Our target was a bacterial glutathione transferase, or possibly just one domain of it. The site was a mostly helical surface, with exposed aromatic and aliphatic side chains bordered by charged ones, and the binder was a helical miniprotein of 90 residues.

The target sequence: FYRVQREYLEELYPDTAIYPKDIQARARARQIQAWLRSDLVALRTERPTDVIFIQPKSTPLSEEGKKAAEKLFFVAEKLLASDAEFLFGSWSIVDAELALMLQRLIQNGDAVSERLKNYALQQWQRPSVQKWLALRHK

The starting binder: SDEEEIEKLLEALRAAIESGEEDEILDLIAKIVKRLEKLMKKAEEEEEEDEEAEETLIRLMRQFAELMRRVYGDDGQELIILFFILLPQQ

In silico complex, binder last:
Amino acid sequence: FYRVQREYLEELYPDTAIYPKDIQARARARQIQAWLRSDLVALRTERPTDVIFIQPKSTPLSEEGKKAAEKLFFVAEKLLASDAEFLFGSWSIVDAELALMLQRLIQNGDAVSERLKNYALQQWQRPSVQKWLALRHK
Amino acid sequence: SDEEEIEKLLEALRAAIESGEEDEILDLIAKIVKRLEKLMKKAEEEEEEDEEAEETLIRLMRQFAELMRRVYGDDGQELIILFFILLPQQ
């Protein structure tokens, strides 16, 4: 369903550059999306988006939650070589998705490296993301 | 039905846009988003694909996208995609 949903929206809005135009980068972007949606279950459970839209969770991460967070950090650091602003040289929807996963931890006050904090905060400043946040809070 | 409620909300949103009622516009958008999320989750959970239900959902999403573009202009395209890509996130 989510795959069909994304493909359908892209056909409706061909002027929107939400994925990389290079074929290999675009396939990689979709692989990262699939990973973010299918893995890290303990992190999603213990740090739901309620942390962003409602209030922090007081319960510390379990050992499974810590392992999921460490995996997220390891993969994100590798994908964001050096001081890269975006995963693929310019903004794509996957930057918003990765930033959302990181914001689950950052806005809860969990430990996140300065590199990943800066990346996620930069993505949060995007005007469309700010409008999305405002509508979700409403 | 959920489909009928979304259609009524879309009609109300169109009217609110034409009259310039900004607070009502934002409230209706939030309601439509919640109803679309519910409908998409229900469609995912169904044992069998229902082509009529999928076509209805696509038509409703297309109508909503048109109205969002009217409200937000160029930013509306990116915002709609953020809603549909990030909307299922728990």
């Amino acid at each position: 369903f989510y795959r069909v949903q994304r493909e359908y929206l892209e056909e409706l809005y061909p002027d929107t550059a939400i994925y990389p135009k290079d074929i290999q980068a675009r396939a990689r972007a979709r692989q990262i999306q699939a990973w973010l949606r299918s893995d890290l279950v303990a992190l999603r459970t213990e740090r739901p988006t309620d942390v962003i839209f409602i209030q922090p969770k007081s319960t510390p991460l379990s050992e499974e939650g810590k392992k999921a967070a460490e995996k997220l950090f390891f993969v994100a650091e590798k994908l964001l070589a050096s001081d890269a602003e975006f995963l693929f040289g310019s903004w794509s929807i996957v930057d918003a998705e990765l930033a959302l996963m990181l914001q689950r931890l950052i806005q809860n006050g969990d430990a996140v490296s300065e590199r990943l904090k800066n990346y996620a905060l930069q993505q949060w400043q995007r005007p469309s993301v700010q409008k999305w946040l405002a509508l979700r809070h409403k | 039905s959920d489909e009928e409620e979304i259609e009524k909300l879309l009609e109300a949103l169109r009217a609110a846009i034409e009259s310039g009622e900004e607070d009502e516009i934002l409230d209706l958008i939030a309601k439509i988003v919640k109803r679309l999320e519910k409908l998409m989750k229900k469609a995912e959970e169904e044992e069998e694909e229902d082509e009529e239900a999928e076509e209805t959902l696509i038509r409703l999403m297309r109508q909503f996208a048109e109205l969002m573009r009217r409200v937000y202009g160029d930013d509306g395209q990116e915002l709609i995609i953020l809603f549909f890509i990030l909307l299922p996130q728990q």

All structures here were computed rather than measured, so take every effect on binding as a prediction.

At the start, the binder's fourth helix lay across target I93, S128, W132 and L135. Its second and third helices reached the target's first residues and the region around target K131. Each step changed the best design so far and was compared with it.

We began with E to P at position 47 and Q to N at position 90. The predicted effect on binding was neutral. Binder position 47, in a loop, had no steady target contact either way. At the binder's tip, N90 kept backbone hydrogen bonds to target T49 and R104 and added a bond to the backbone of target R44. Backbone bonds need no particular side chain, which may explain the tolerance. Neither change was kept.

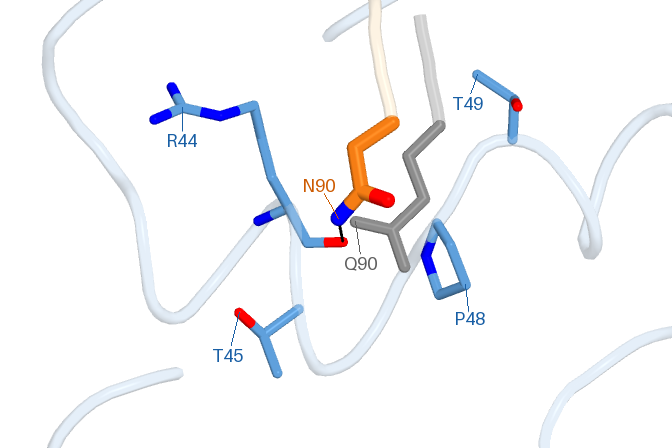
Q to N at position 90 near target R44, P48 and T49, with the old side chain gray, the new one orange and the target blue. Dashes in these pictures mark polar contacts in a single prediction; the text goes by what most predictions agree on, which may be fewer bonds.

Next came E to K at position 44, E to D at 78 and Q to Y at 89. In summary, a predicted setback, with no reliable placement of the binder. Binder E44 had hydrogen-bonded to target Y2, E78 had bonded to target R126 and S128, and Q89 had rested against target L100. Reversing one charge and shortening another side chain could have disrupted the polar contacts, but the cause stayed uncertain.

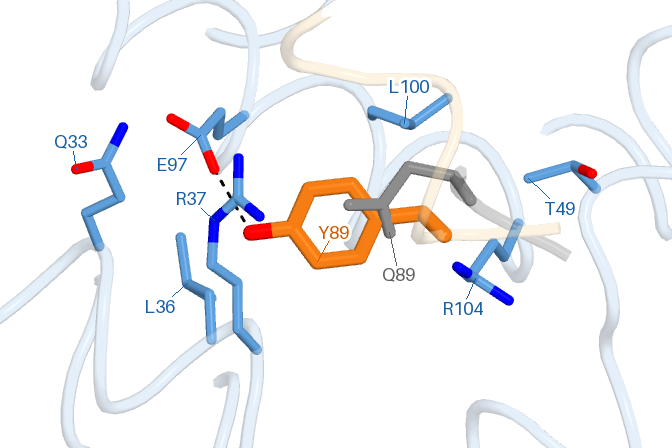
Q to Y at position 89, with target R37, E97, L100 and R104.

With L to F at position 26 and R to N at 62, the model bound about as well as the best design so far. The larger binder F26 settled against target L135 and K138, which leucine had only grazed. In the third helix, N62 touched target Y8, where arginine had touched L12. The new packing brought no net gain, and we still had the starting design.

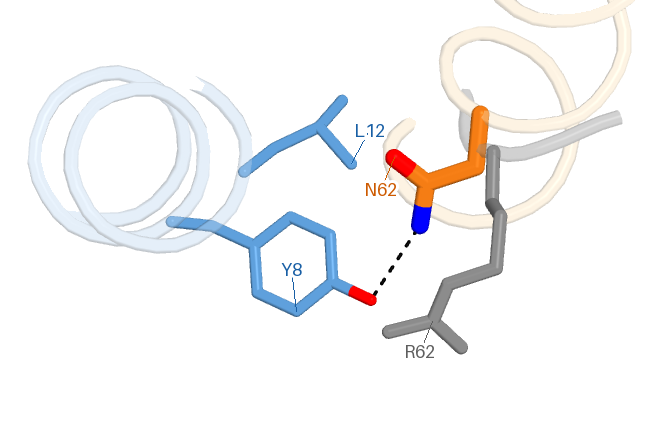
R to N at position 62, with target Y8 and L12.

Then came D to Y at position 27, L to I at 79 and Q to E at 90. The effect was predicted to be favorable, and all three were carried forward. Binder I79 kept target K131 and W132 and exchanged L135 for S128. Yet Y27 gave up a salt bridge to target K138, and E90 showed none of glutamine's backbone bonds in this model. The contacts did not explain the gain.

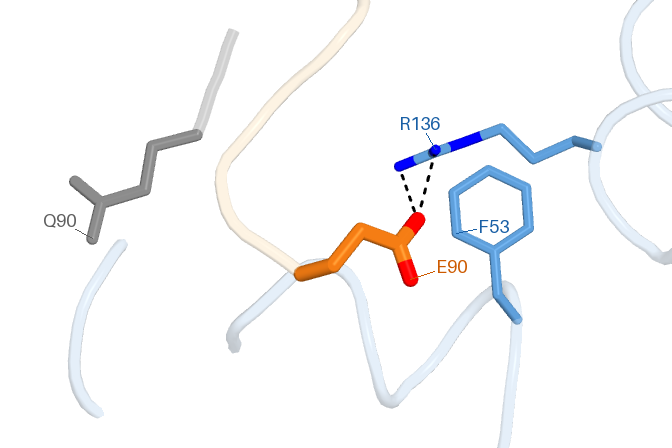
Q to E at position 90 near target F53 and R136, with the old binder laid onto the new pose.

The following step combined E to I at position 54, Y to Q at 72 and L to F at 82. It came out as a large computed setback. Binder position 54 traded a salt bridge with target R3 for contact with F1, and Q72 lost the tyrosine's packing against target K131 and L135. F82 retained the leucine's partners, target I93, S128, V129 and W132, and added W91. Lost contacts or crowding by the ring could have been responsible.

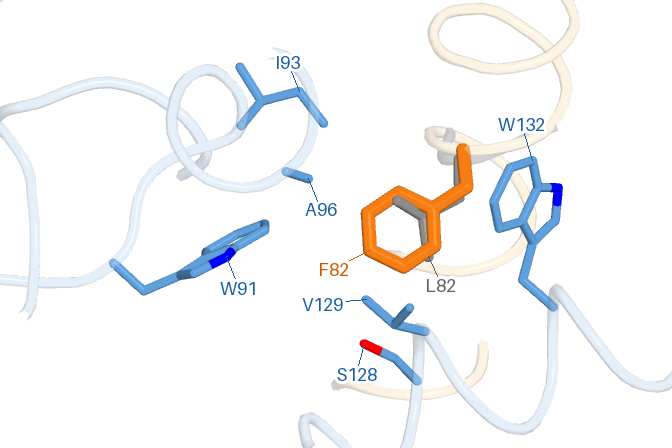
L to F at position 82, with target W91, I93, V129 and W132.

After Q to K at position 77 and F to I at 84, expected binding was about level with the best design so far. Binder K77 stayed against target Y13 but lost a hydrogen bond to T16. I84 replaced a backbone bond to target Q5 with packing on Q5 and L9, while binder F83 slipped off target W132 and L135. Gains and losses may have cancelled, and the pair was set aside.

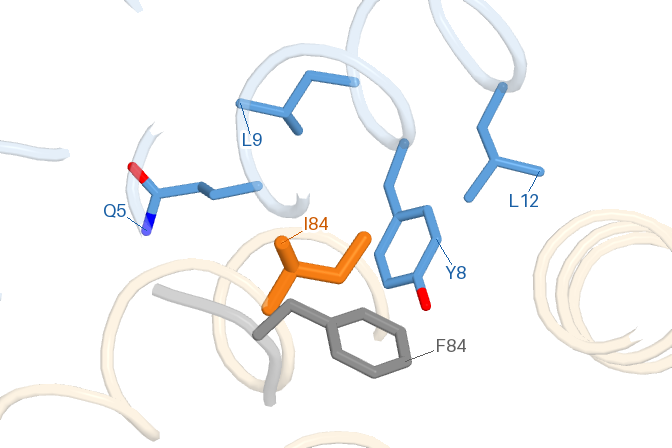
F to I at position 84, with target Q5, Y8, L9 and L12.

For M to W at position 61 and F to M at 83, the modelled effect was neutral. Binder W61 touched target Y8, whereas methionine had contacted L12 and Y13. M83 only brushed target W132 and L135, suggesting that close aromatic packing there was dispensable. Neither change was retained.

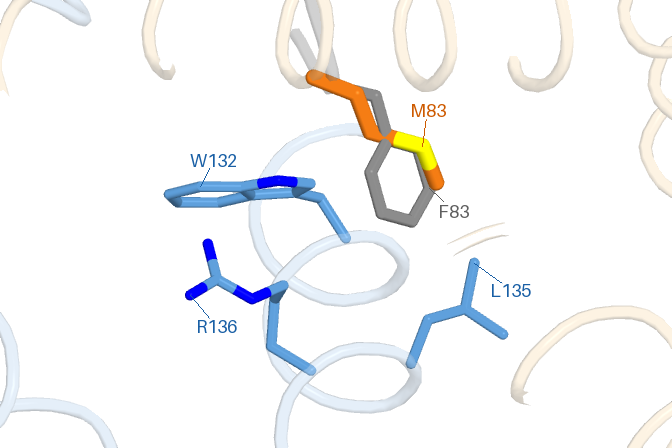
F to M at position 83, with target W132, L135 and R136.

L to F at position 86 with E to Q at 90 amounted to a neutral change in the prediction. Binder F86 kept target E97, L100 and W132 and also reached A96, so this patch apparently had room for a nonpolar ring. Q90 regained a backbone bond with target T49. The best design so far stood.

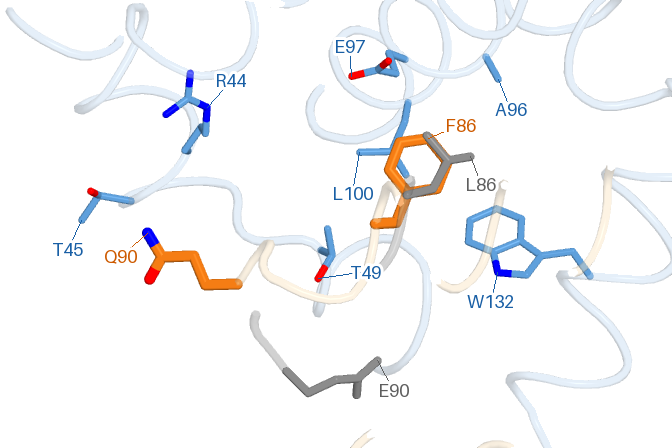
L to F at position 86 and E to Q at 90, with target T49, A96, E97, L100 and W132.

With I to G at position 29, E to Y at 54 and P to W at 88, the design was predicted to bind worse. Binder G29 lost contact with target L135, and glycine also tends to destabilize a helix. Y54 exchanged the salt bridge to target R3 for packing on Y8. W88 reached target F1, Y2 and R37, where proline had no steady contact, but the added aromatic surface evidently did not compensate.

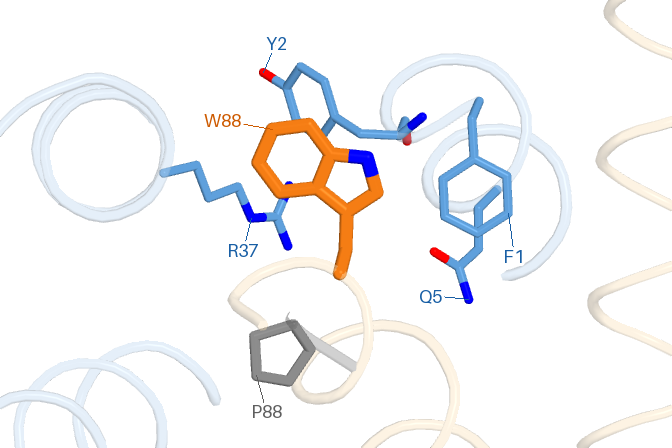
P to W at position 88 near target F1, Y2 and R37, with the old binder laid onto the new pose.

We then had I to V at position 81 and F to M at 83. The computed effect on binding was neutral. The smaller binder V81 lost target T16 but held Y13, I18 and I93, while M83 kept target W132 and let go of L135. Both remained hydrophobic, which perhaps sufficed, though neither was adopted.

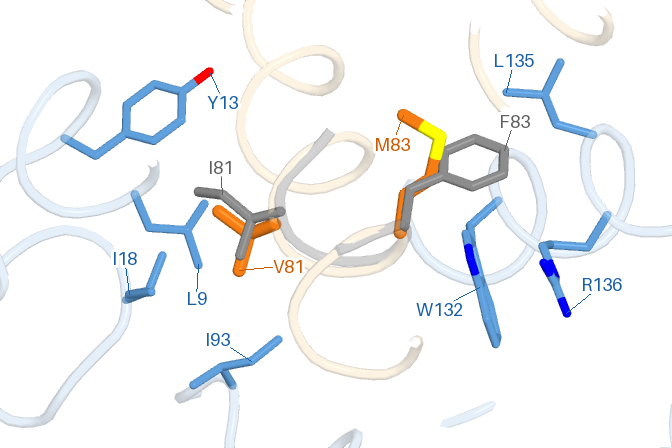
I to V at position 81 and F to M at 83, with target Y13, I18, I93, W132 and L135.

Next were E to A at position 78 and Q to L at 89. The summary was a large predicted setback. Binder L89 made new contacts with target L36, R37, E97 and L100. A78, however, lost the salt bridge to target R126, the hydrogen bond to S128 and the packing on W91. Losing that polar anchor was a plausible cause, although the leucine may have contributed.

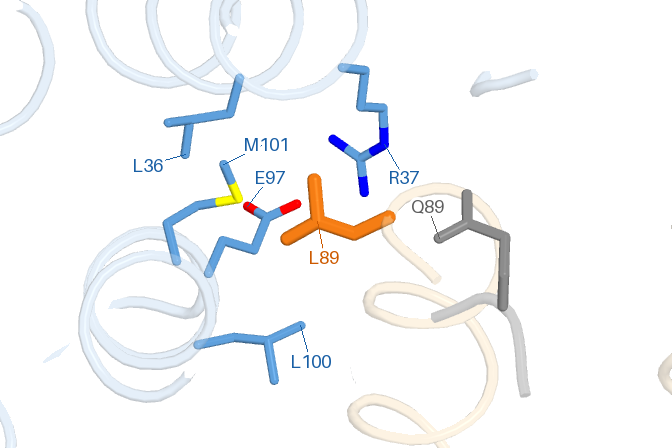
Q to L at position 89 near target L36, R37, E97 and L100, with the old binder laid onto the new pose.

Against the best design so far, L to R at position 82 with L to N at 86 was expected to bind far worse. The model could not settle on a trustworthy arrangement. The binder's two leucines had flanked target W132, one reaching I93 and V129, the other L100. Burying charged or polar groups there would probably cost hydration with little in return.

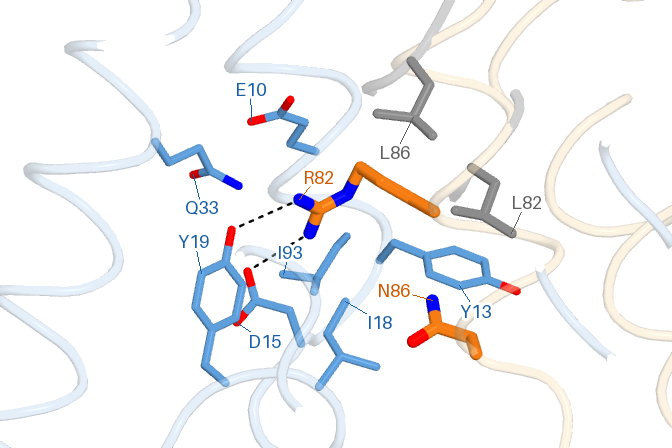
L to R at position 82 and L to N at 86, with target Y13, I18, Q33 and I93.

For Y to E at position 72 and E to Y at 90, the predicted effect was strongly unfavorable, and the binder's position was uncertain. Binder Y72 had lain against target K131 and L135, while E90 had lacked a steady partner. Both replacements of Y72 thus appeared in poor designs, hinting that its ring mattered, though neither was tested alone.

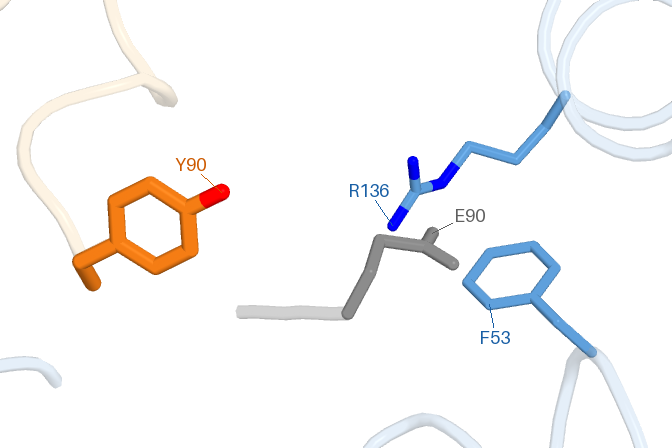
E to Y at position 90 near target F53 and R136, with the variant laid onto the earlier design's pose.

Then came D to N at position 75 and Q to K at 77. In summary, a modelled improvement, and both were kept. Binder N75 stayed against target S128 but lost the salt bridge to K131. K77 kept target Y13 without the bond to T16. Elsewhere, binder E44, L57 and P88 gained contact with target V4, Y8 and F1, respectively, so a shift in fit may have helped. K77 had earlier appeared in a neutral pair, which pointed toward N75 without isolating it.

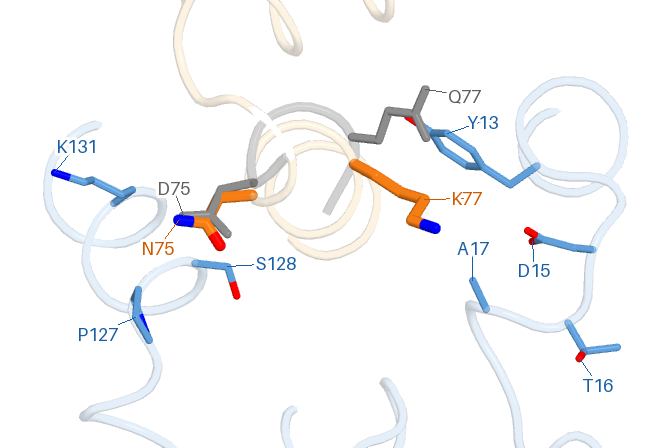
D to N at position 75 and Q to K at 77, with target Y13, T16, S128 and K131.

With E to F at position 44, L to I at 82 and I to A at 85, computed binding fell far below the best design so far. Binder F44 touched target Y2 but lost the hydrogen bond to the backbone of F1. I82 kept the leucine's partners and added target W91, while A85 no longer reached target L9 or E97. The missing bond, a gap left by alanine or isoleucine's different branching could each have hurt.

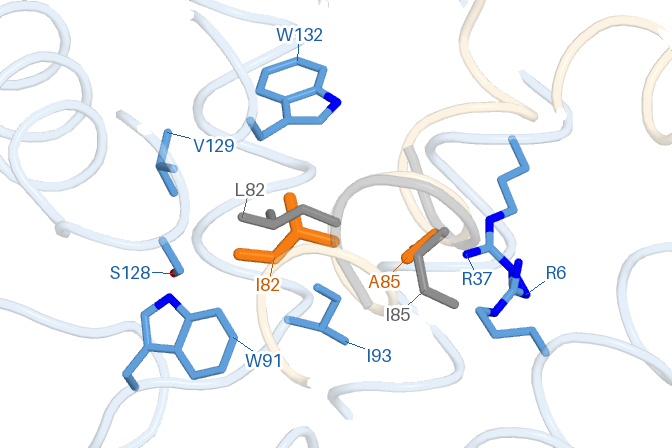
L to I at position 82 and I to A at 85, with target R37, W91, I93, V129 and W132.

F to Y at position 84 with L to Y at 86 had a strongly unfavorable predicted effect. Binder Y84 leaned on target Q5 and L9, where phenylalanine had hardly touched Q5. Y86 left target A96, E97 and L100 and hydrogen-bonded to T49 and R136. Since phenylalanine had been tolerated at 86, the hydroxyl, which needs a polar partner, may have drawn the ring out of that patch.

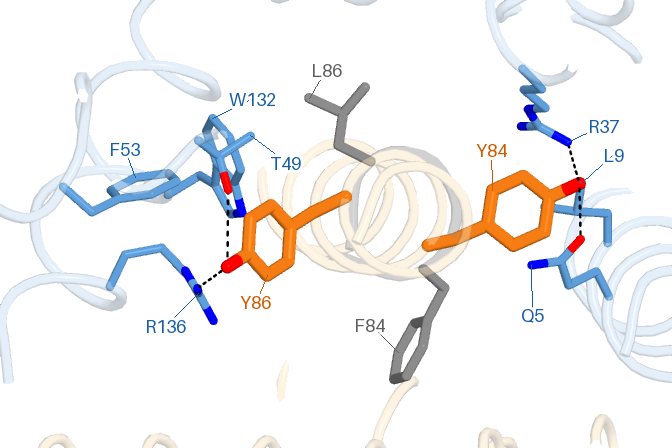
L to Y at position 86 and F to Y at 84, with target Q5, L9, T49, W132 and R136.

L to E at position 26 with R to K at 69 was a predicted improvement, and both were carried forward. Binder E26 preserved the packing on target L135 and K138 and added salt bridges to K131 and K138. Position 69 had no steady target contact before or after. Charge pairing was the likelier explanation, particularly as phenylalanine at 26 had come with no gain.

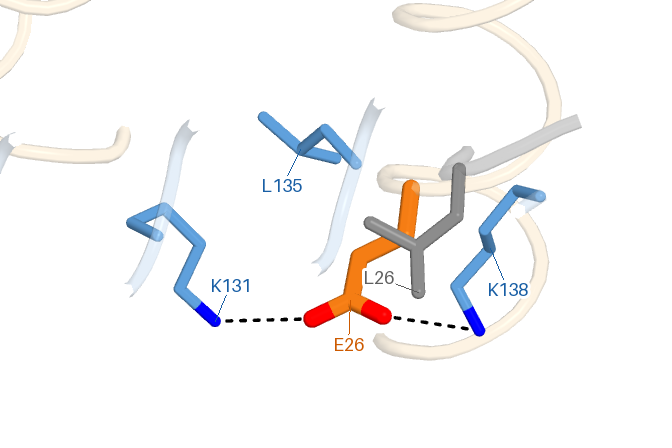
L to E at position 26, with target K131, L135 and K138.

With E to M at position 37 and E to N at 90, the design was expected to bind about as well as the best design so far. Binder position 37 stayed clear of the target. E90, by now hydrogen-bonded to target T49 and salt-bridged to R104, gave way to an asparagine that bonded to the backbone of target R44 and, through its own backbone, to R104. One polar arrangement seemed to substitute for another, and neither change was kept.

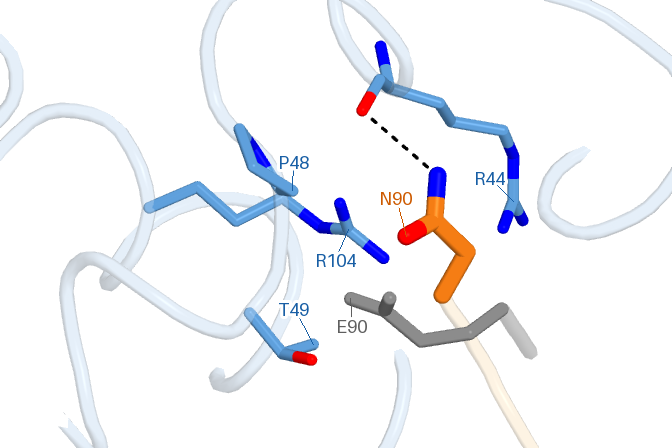
E to N at position 90, with target R44, P48, T49 and R104.

The best design overall therefore carried E26, Y27, K69, N75, K77, I79 and E90. It was predicted to bind far better than the start, with a confidently modelled interface.

Its sequence: SDEEEIEKLLEALRAAIESGEEDEIEYLIAKIVKRLEKLMKKAEEEEEEDEEAEETLIRLMRQFAELMKRVYGDNGKEIIILFFILLPQE

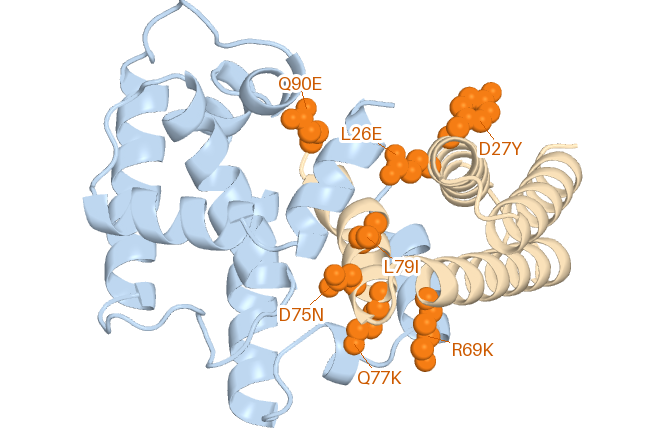
The final complex, with the target pale blue, the binder pale orange and side chains that differ from the start as orange spheres.

So what did this target want? Remembering that the changes came in groups, the predictions favored a hydrophobic face on the binder's fourth helix. That meant leucine at 82 against target V129 and W132, leucine or phenylalanine at 86 near target L100, and isoleucine at 85 against target L9 and I93. Binder positions 81, 83 and 84 accepted other nonpolar side chains.

Around that face, the predictions favored glutamates on the binder: E78 for target R126 and S128, E26 for target K131 and K138, and E44 for the start of the target chain. They also favored keeping binder Y72 against target K131, while E, Q or N served at 90. Not every salt bridge was needed, since those from binder positions 27 and 75 vanished in steps that improved the prediction.

The changes to avoid, on this evidence, were polar groups at binder positions 82 and 86, reshaping L82, shortening E78 or I85, and replacing E44 or Y72. Larger hydrophobic side chains at 88 and 89 gained contacts, but appeared only in designs predicted to bind worse.